The starting design is a nanobody (VHH) that sits with all three CDR loops against a helix and the neighbouring loops of its target, the molybdopterin synthase sulfur carrier subunit from Halobacteriales.

Target sequence: MTVEWRLFADLAERAGQRRVSVRVEPTATVGDALAALFEACPALRERGLDDDSSAVRDSVTVLCDGDPAATDDPVDDADELALLPPASGG

Starting nanobody: EVQLVESGGGLVQPGRSLTLSCAASGSVDSLIRMGWYRQAPGKQRELVAAINLFSIRYADSVKGRFTISRDNAKNSIYLQMNSLRPEDTALYYCARLASYGTGEYYWGQGTQVTVSS

Structure prediction before any mutation:
């Protein structure tokens, strides 16, 4: 199945596009969709992963249908995924 | 040209444990999904457990009993199988996604797990 990522701010600039469609298996999680995104857009790896490449940087937020999402959450092709920089105001 | 070599299968009694290992050749990429699949005779191959950088997934039938892990230094994944049941009897395959874009997998030859009295 195909899911669509919406990229915001400097993430969209790094990727060169604001929307990225990625392929995942029918039983995919948000984490699978993230991995597919970083494979499709290698320029996002440095911004989205820490130096050890062991986790998504605290400086990015993942949303599913507008709500914060955990990487183990399930995803389907009707979901709207978004990758954002952190909100300012803290 | 990724080669996958499974080991650790065998014949065990119900309630016992086994650990499966899979060593992969080639470069390490924790972003890429690796996992364990199984196929019992006359059944379709099914996902048992999968892991990538961001998430771990289990089949409902094995949650709480099986644990997948990855050792990037050894380019290997493992499956700890506890509380084994006869229905876990199957040929267990290691798999590595070639790329998310293609959706194709590299497969090992499989290691047999048989759970019987």
């Amino acid at each position: 199945m195909t899911v669509e990522w919406r990229l915001f701010a400097d993430l969209a600039e790094r990727a060169g596009q604001r929307r990225v469609s990625v392929r995942v298996e029918p039983t995919a999680t948000v984490g699978d969709a993230l991995a597919a995104l970083f494979e499709a857009c290698p320029a996002l790896r440095e911004r989205g992963l820490d130096d050890d490449s062991s986790a998504v940087r605290d400086s990015v937020t993942v949303l599913c249908d507008g709500d914060p999402a955990a990487t183990d959450d399930p995803v389907d092709d009707a979901d709207e995924l978004a990758l954002l920089p952190p909100a300012s105001g803290g | 040209e990724v080669q996958l070599v499974e080991s650790g299968g065998g014949l065990v009694q119900p309630g016992r444990s086994l650990t499966l290992s899979c060593a992969a050749s080639g470069s390490v990429d924790s972003l890429i999904r690796m996992g364990w699949y199984r196929q019992a005779p006359g059944k379709q191959r099914e996902l048992v457990a999968a892991i990538n950088l961001f998430s771990i997934r289990y089949a409902d039938s094995v949650k709480g009993r099986f644990t997948i892990s990855r050792d990037n230094a050894k380019n290997s994944i493992y499956l700890q199988m506890n509380s084994l049941r006869p229905e876990d009897t199957a040929l267990y395959y290691c798999a590595r996604l070639a790329s998310y874009g293609t959706g194709e997998y590299y497969w090992g030859q499989g290691t047999q797990v048989t759970v019987s009295s």

Numbering runs sequentially along each chain, not by an antibody scheme. In CDR1, D29 and R33 form salt bridges with target R45 and E25, respectively, while L31 rests on target A35, F38 and E39. CDR2 sets F54 into a largely hydrophobic patch and hydrogen-bonds to target T27, T29 and D32. CDR3 lays Y100 along the helix and Y105 against target E25.

All structures and outcomes here come from a structural model, so they are plausible predictions that no experiment has checked. Each mutant is built on and compared with the reference, the best design so far, which at first is the starting design. Swaps always name binder residues.

What happens with S99->K and Y105->D in CDR3, where S99 grazes target E39 and Y105 both packs against and hydrogen-bonds to target E25? The mutant comes out far behind in the prediction, with no reliable bound arrangement. Replacing the ring with an acid beside E25 probably causes repulsion, though the lysine may share the blame.

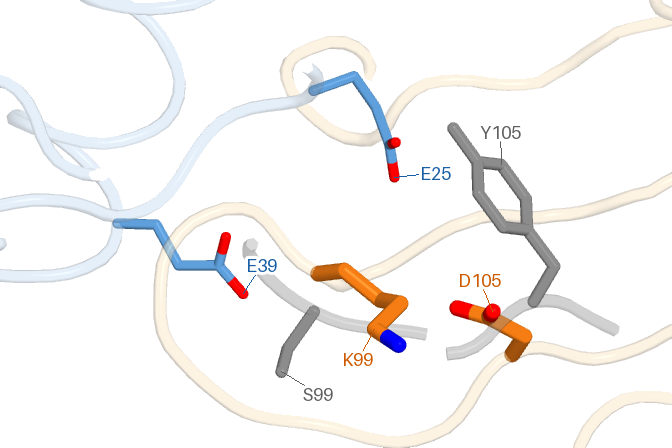
S99->K and Y105->D beside target E25 and E39, with old side chains in gray, new ones in orange and target residues in blue. Throughout, dashed lines are the polar contacts of just the one model drawn; the text follows the consensus of the predictions, so the two can differ.

How does the design fare with N52->Q and F54->Y in CDR2? N52 hydrogen-bonds to target D32, and F54 nestles among target G31, L34, A35, F38, L49, V56 and T71. The pair is expected to reduce affinity sharply, and the model cannot place the binder with confidence. A hydroxyl may be costly to bury in this patch, or the longer amide may overshoot D32.

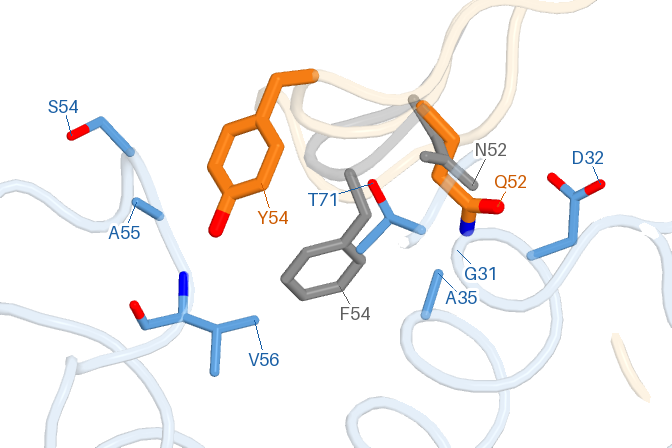
N52->Q and F54->Y, laid onto the reference pose, with target G31, D32, A35, V56 and T71.

What does G103->S do at a CDR3 position that only brushes target R23? It puts the design behind in the prediction. Serine makes no more of R23 than glycine does, while binder I32 gains packing on target E39 and binder S55 loses its hydrogen bond to target T29. The loop may rely on glycine's flexibility, but the local contacts do not explain the result.

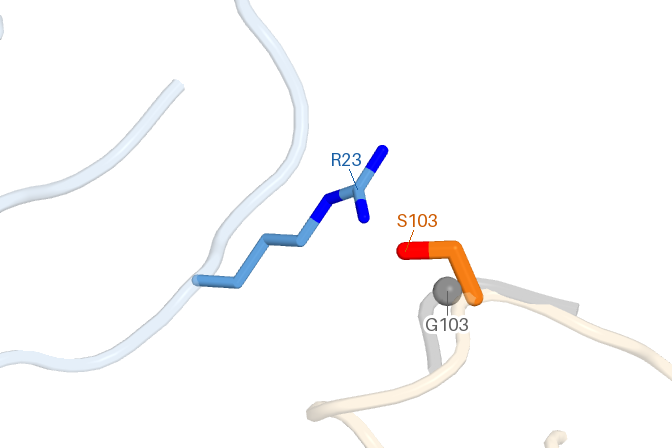
G103->S next to target R23.

What if G103->R is combined with R57->T? In CDR2, R57 lies across target T27 and T29 and hydrogen-bonds to the backbone of T27. This mutant is expected to reduce affinity, and its placement is uncertain. Threonine is probably too short to keep the arginine's contacts, although losing the glycine could also matter.

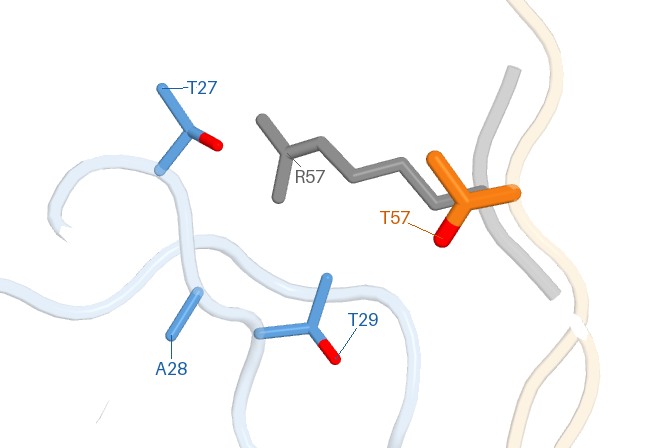
R57->T near target T27, A28 and T29.

Where do I32->K in CDR1 and L53->T in CDR2 leave the design, given that I32 skims target E39 and L53 leans on target L49 and S54? They leave it far behind in the prediction, without a dependable pose. A branched, polar threonine may sit poorly by L49, or lysine may disturb CDR1, but the two effects cannot be separated.

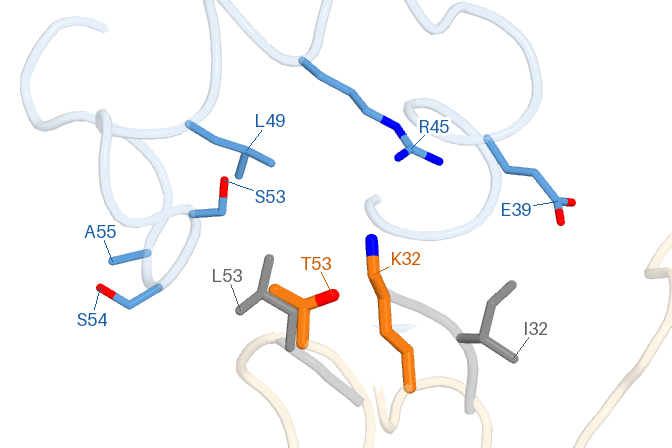
I32->K and L53->T, overlaid on the reference pose, with target E39, R45, L49 and S54.

How much does S55->N matter, when this CDR2 serine hydrogen-bonds to target T29? Predicted affinity is essentially unchanged, and the reference keeps its serine. Asparagine preserves the bond and adds one to the backbone of target T71. The extra bond may only repay the cost of stripping water from the amide.

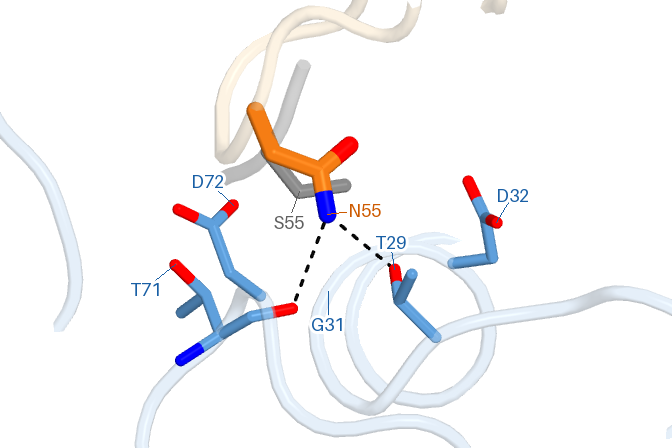
S55->N among target T29, G31, D32, T71 and D72.

What follows from L53->Y and Y105->N, which replace the leucine against target L49 and S54 and the tyrosine against target E25? A large reduction in affinity is expected, and no convincing complex emerges. Tyrosine may crowd the target loop around L49, while asparagine would offer E25 much less surface than a ring does.

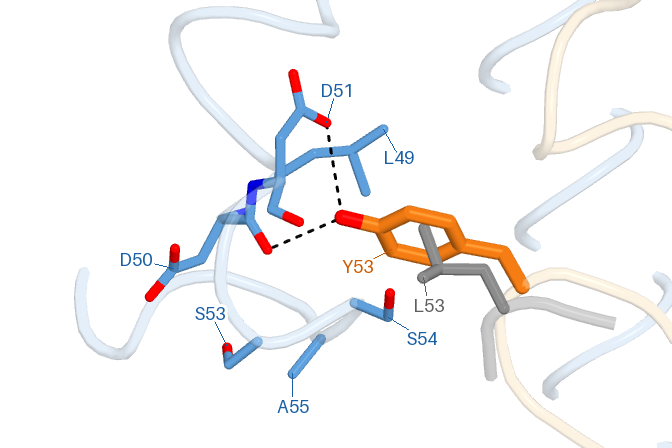
L53->Y facing target L49, D50, D51, S53, S54 and A55.

And what of L53->A alone, at that same contact with target L49 and S54? This mutant comes out ahead in the prediction and becomes the reference. Alanine merely grazes target S53, but binder R33 gains a salt bridge with target D32, and the backbone of binder G101 now hydrogen-bonds to target E39. A very small side chain here probably lets the other loops settle more favorably.

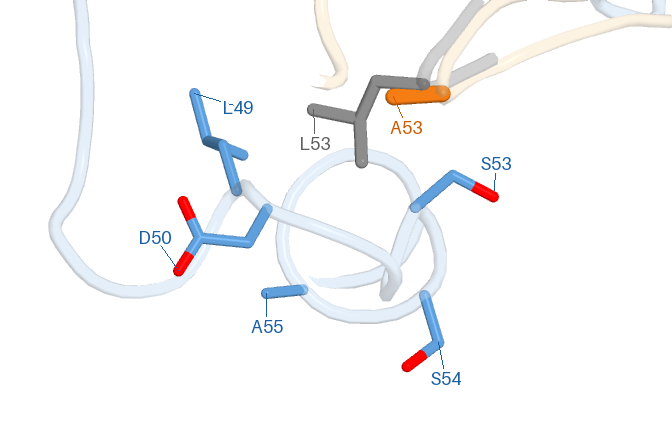
L53->A facing target L49, D50, S53, S54 and A55.

What is the effect of I32->Y and G101->S, where I32 lightly touches target E39 and G101, in CDR3, bonds to it through the backbone? Together they are expected to enhance affinity, and both join A53 in the reference. Y32 packs against E39 and hydrogen-bonds to it, while S101 keeps the backbone bond. E39 also picks up a hydrogen bond from binder S99 and packing from binder L31. Surrounding this glutamate more fully is the likely benefit, though neither swap is tested alone.

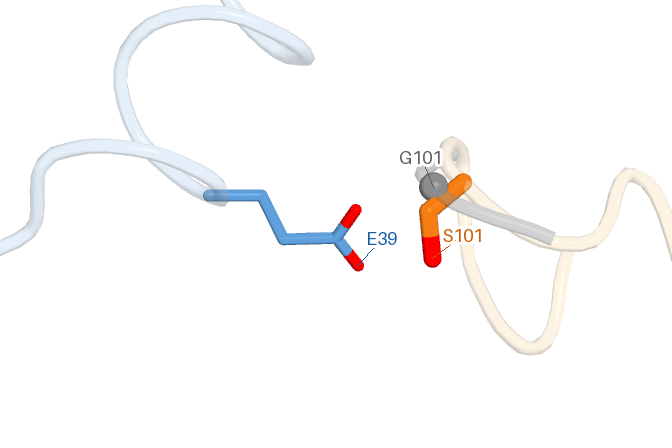
G101->S beside target E39.

How do S30->R and S101->Y compare with this reference, in which S30 of CDR1 has no lasting target contact and S101 makes its backbone bond to target E39? The prediction puts the mutant about level, so neither swap is kept. R30 hydrogen-bonds to target S54 and the backbone of target D51, and Y101 rests on target R23 while retaining the E39 bond. These added contacts may only offset the cost of holding larger side chains still.

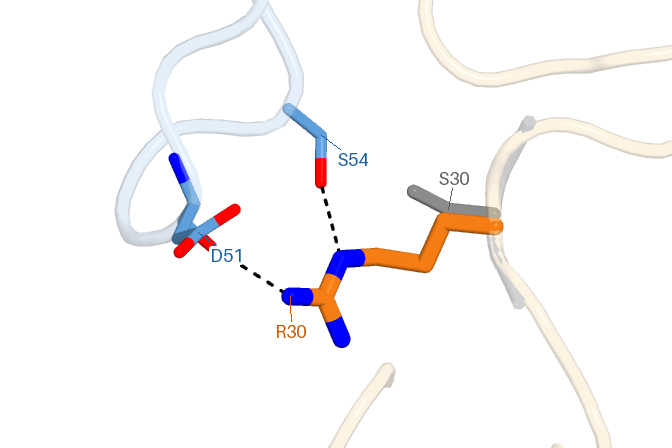
S30->R with target D51 and S54.

What comes of F54->L with S99->R? F54 occupies the hydrophobic patch and makes a backbone hydrogen bond to target T71, while S99 hydrogen-bonds to target E39. The mutant comes out far ahead in the prediction, and both swaps pass into the reference.

L54 keeps the backbone bond and fits against target G31, L34, L49, A55 and T71, giving up target A35, F38 and V56. R99 lies along E39 and forms a salt bridge with it. Binder L31 shifts from target E39 to L49, and the binder's framework residue L47 meets target T27. Target E25 loses its hydrogen bond to binder Y105, and its salt bridge with binder R33 gives way to packing. Charge pairing at E39 and an easier fit in the patch may both contribute.

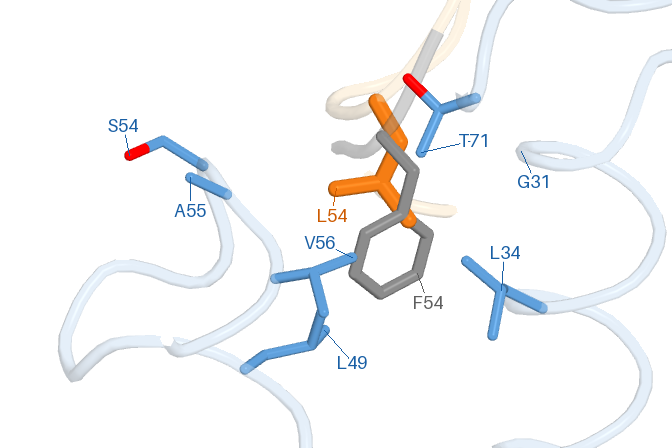
F54->L among target G31, L34, L49, S54, A55, V56 and T71.

Which way do A53->H and R99->Y move the design, when A53 just brushes target S53 and S54 and R99 pairs with target E39? They are expected to reduce affinity. H53 packs against target L49 and S54 and bonds to the backbone of target S53, but binder L31 loses its contact with L49. Y99 still touches E39 yet cannot form a salt bridge. The missing charge, the renewed bulk at binder position 53, or both probably outweigh the new contacts.

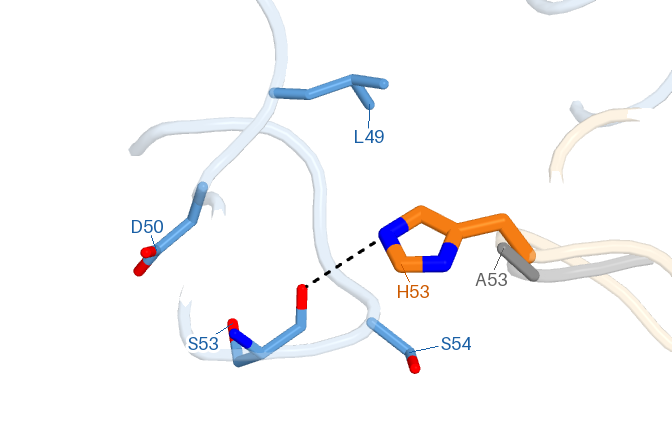
A53->H near target L49, D50, S53 and S54.

How does the binder respond to L54->W and Y105->N, with L54 seated in the hydrophobic patch and Y105 resting on target E25? It falls far behind in the prediction and has no trustworthy pose. Tryptophan may be too large for the patch. However, Y105->N appears in an earlier mutant that also fares very poorly, so the loss of that ring is an equally reasonable suspect.

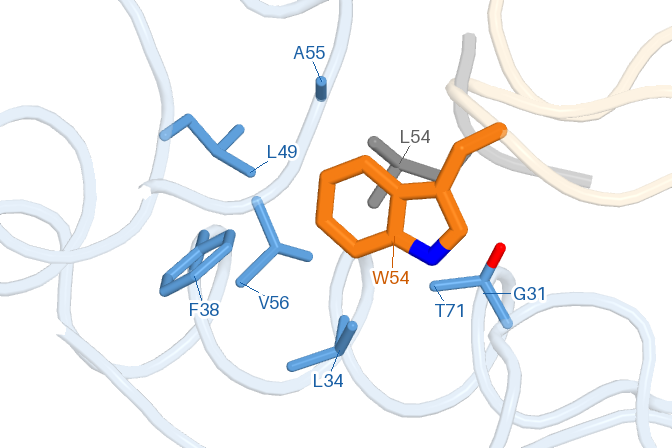
L54->W, superimposed on the reference pose, with target G31, L34, F38, L49, A55, V56 and T71.

What about Y100->I alone? Y100 covers target D32, A35, A36 and E39, and its backbone hydrogen-bonds to E39. This swap is expected to reduce affinity greatly. Isoleucine retains all of those contacts except the one with D32, but binder Y32 and R99 stop packing on E39, and binder S55 stops packing on target T71. A restored bond from binder Y105 to target E25 does not compensate. The broad ring seems both to span the helix and to support its neighbours.

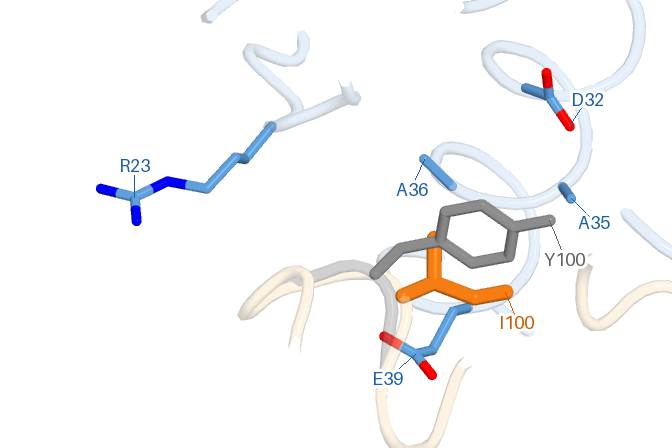
Y100->I against target R23, D32, A35, A36 and E39.

What results from D29->S and L54->F, which replace the salt-bridge partner of target R45 and return phenylalanine to the hydrophobic patch? The mutant comes out behind in the prediction. S29 only skims target D50. F54 reaches target A35, F38 and V56 and adds a backbone bond to the target's R57, but misses target L49 and A55. Binder R33 and R99 also lose their packing on target E25 and E39, respectively. This fits a preference for leucine, although the lost salt bridge could account for it too.

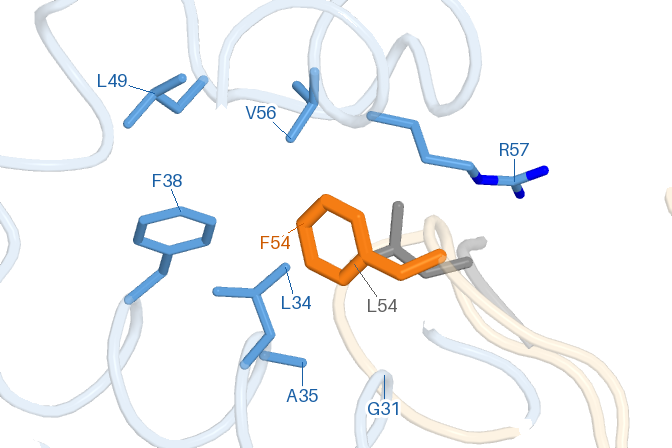
L54->F among target G31, L34, A35, F38, L49, V56 and R57.

Where does a mutant with R99->N and Y100->K stand, given that R99 pairs with target E39 and Y100 lies along the target helix? The prediction places it far behind the reference and finds no secure way to dock it. Asparagine lacks the charge for the salt bridge, and lysine, though suited to an acidic surface, probably cannot replace a flat ring.

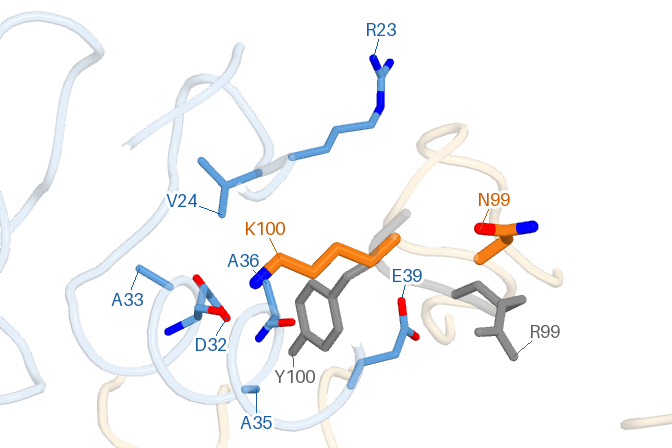
R99->N and Y100->K, laid onto the reference pose, with target R23, D32, A35, A36 and E39.

The best design overall carries I32->Y, L53->A, F54->L, S99->R and G101->S. It comes out far ahead of the starting design in the prediction, with a confidently modelled interface.

Its sequence: EVQLVESGGGLVQPGRSLTLSCAASGSVDSLYRMGWYRQAPGKQRELVAAINALSIRYADSVKGRFTISRDNAKNSIYLQMNSLRPEDTALYYCARLARYSTGEYYWGQGTQVTVSS

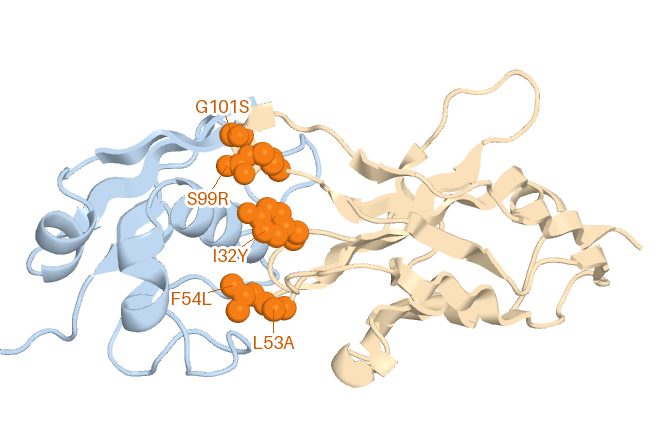
The whole final complex, with the target in pale blue, the binder in pale orange and the side chains that differ from the start as orange spheres.

The predictions favor a binder that covers the target's helix and surrounds its E39. That means an aromatic ring at binder position 100, the clearest preference shown by a single swap, along with a positive side chain at 99, tyrosine at 32 and a backbone hydrogen bond from 101. In CDR2, they favor a very small residue at 53 and a medium-sized hydrophobic one at 54, facing target L34 and L49. The choices at binder positions 32, 54, 99 and 101 rest on paired swaps and are less certain individually. Around this core, the best design keeps D29 paired with target R45, R33 and N52 on target D32, S55 and R57 on target T29, and Y105 on target E25.

The predictions argue against replacing binder Y100 or G103. More tentatively, they disfavor bulk at binder position 53, tyrosine or tryptophan at 54, and short polar replacements for D29, R57 or Y105. Extra hydrogen bonds from positions 30 and 55 bring no clear predicted gain, so a swap is best judged by how the whole interface settles around it.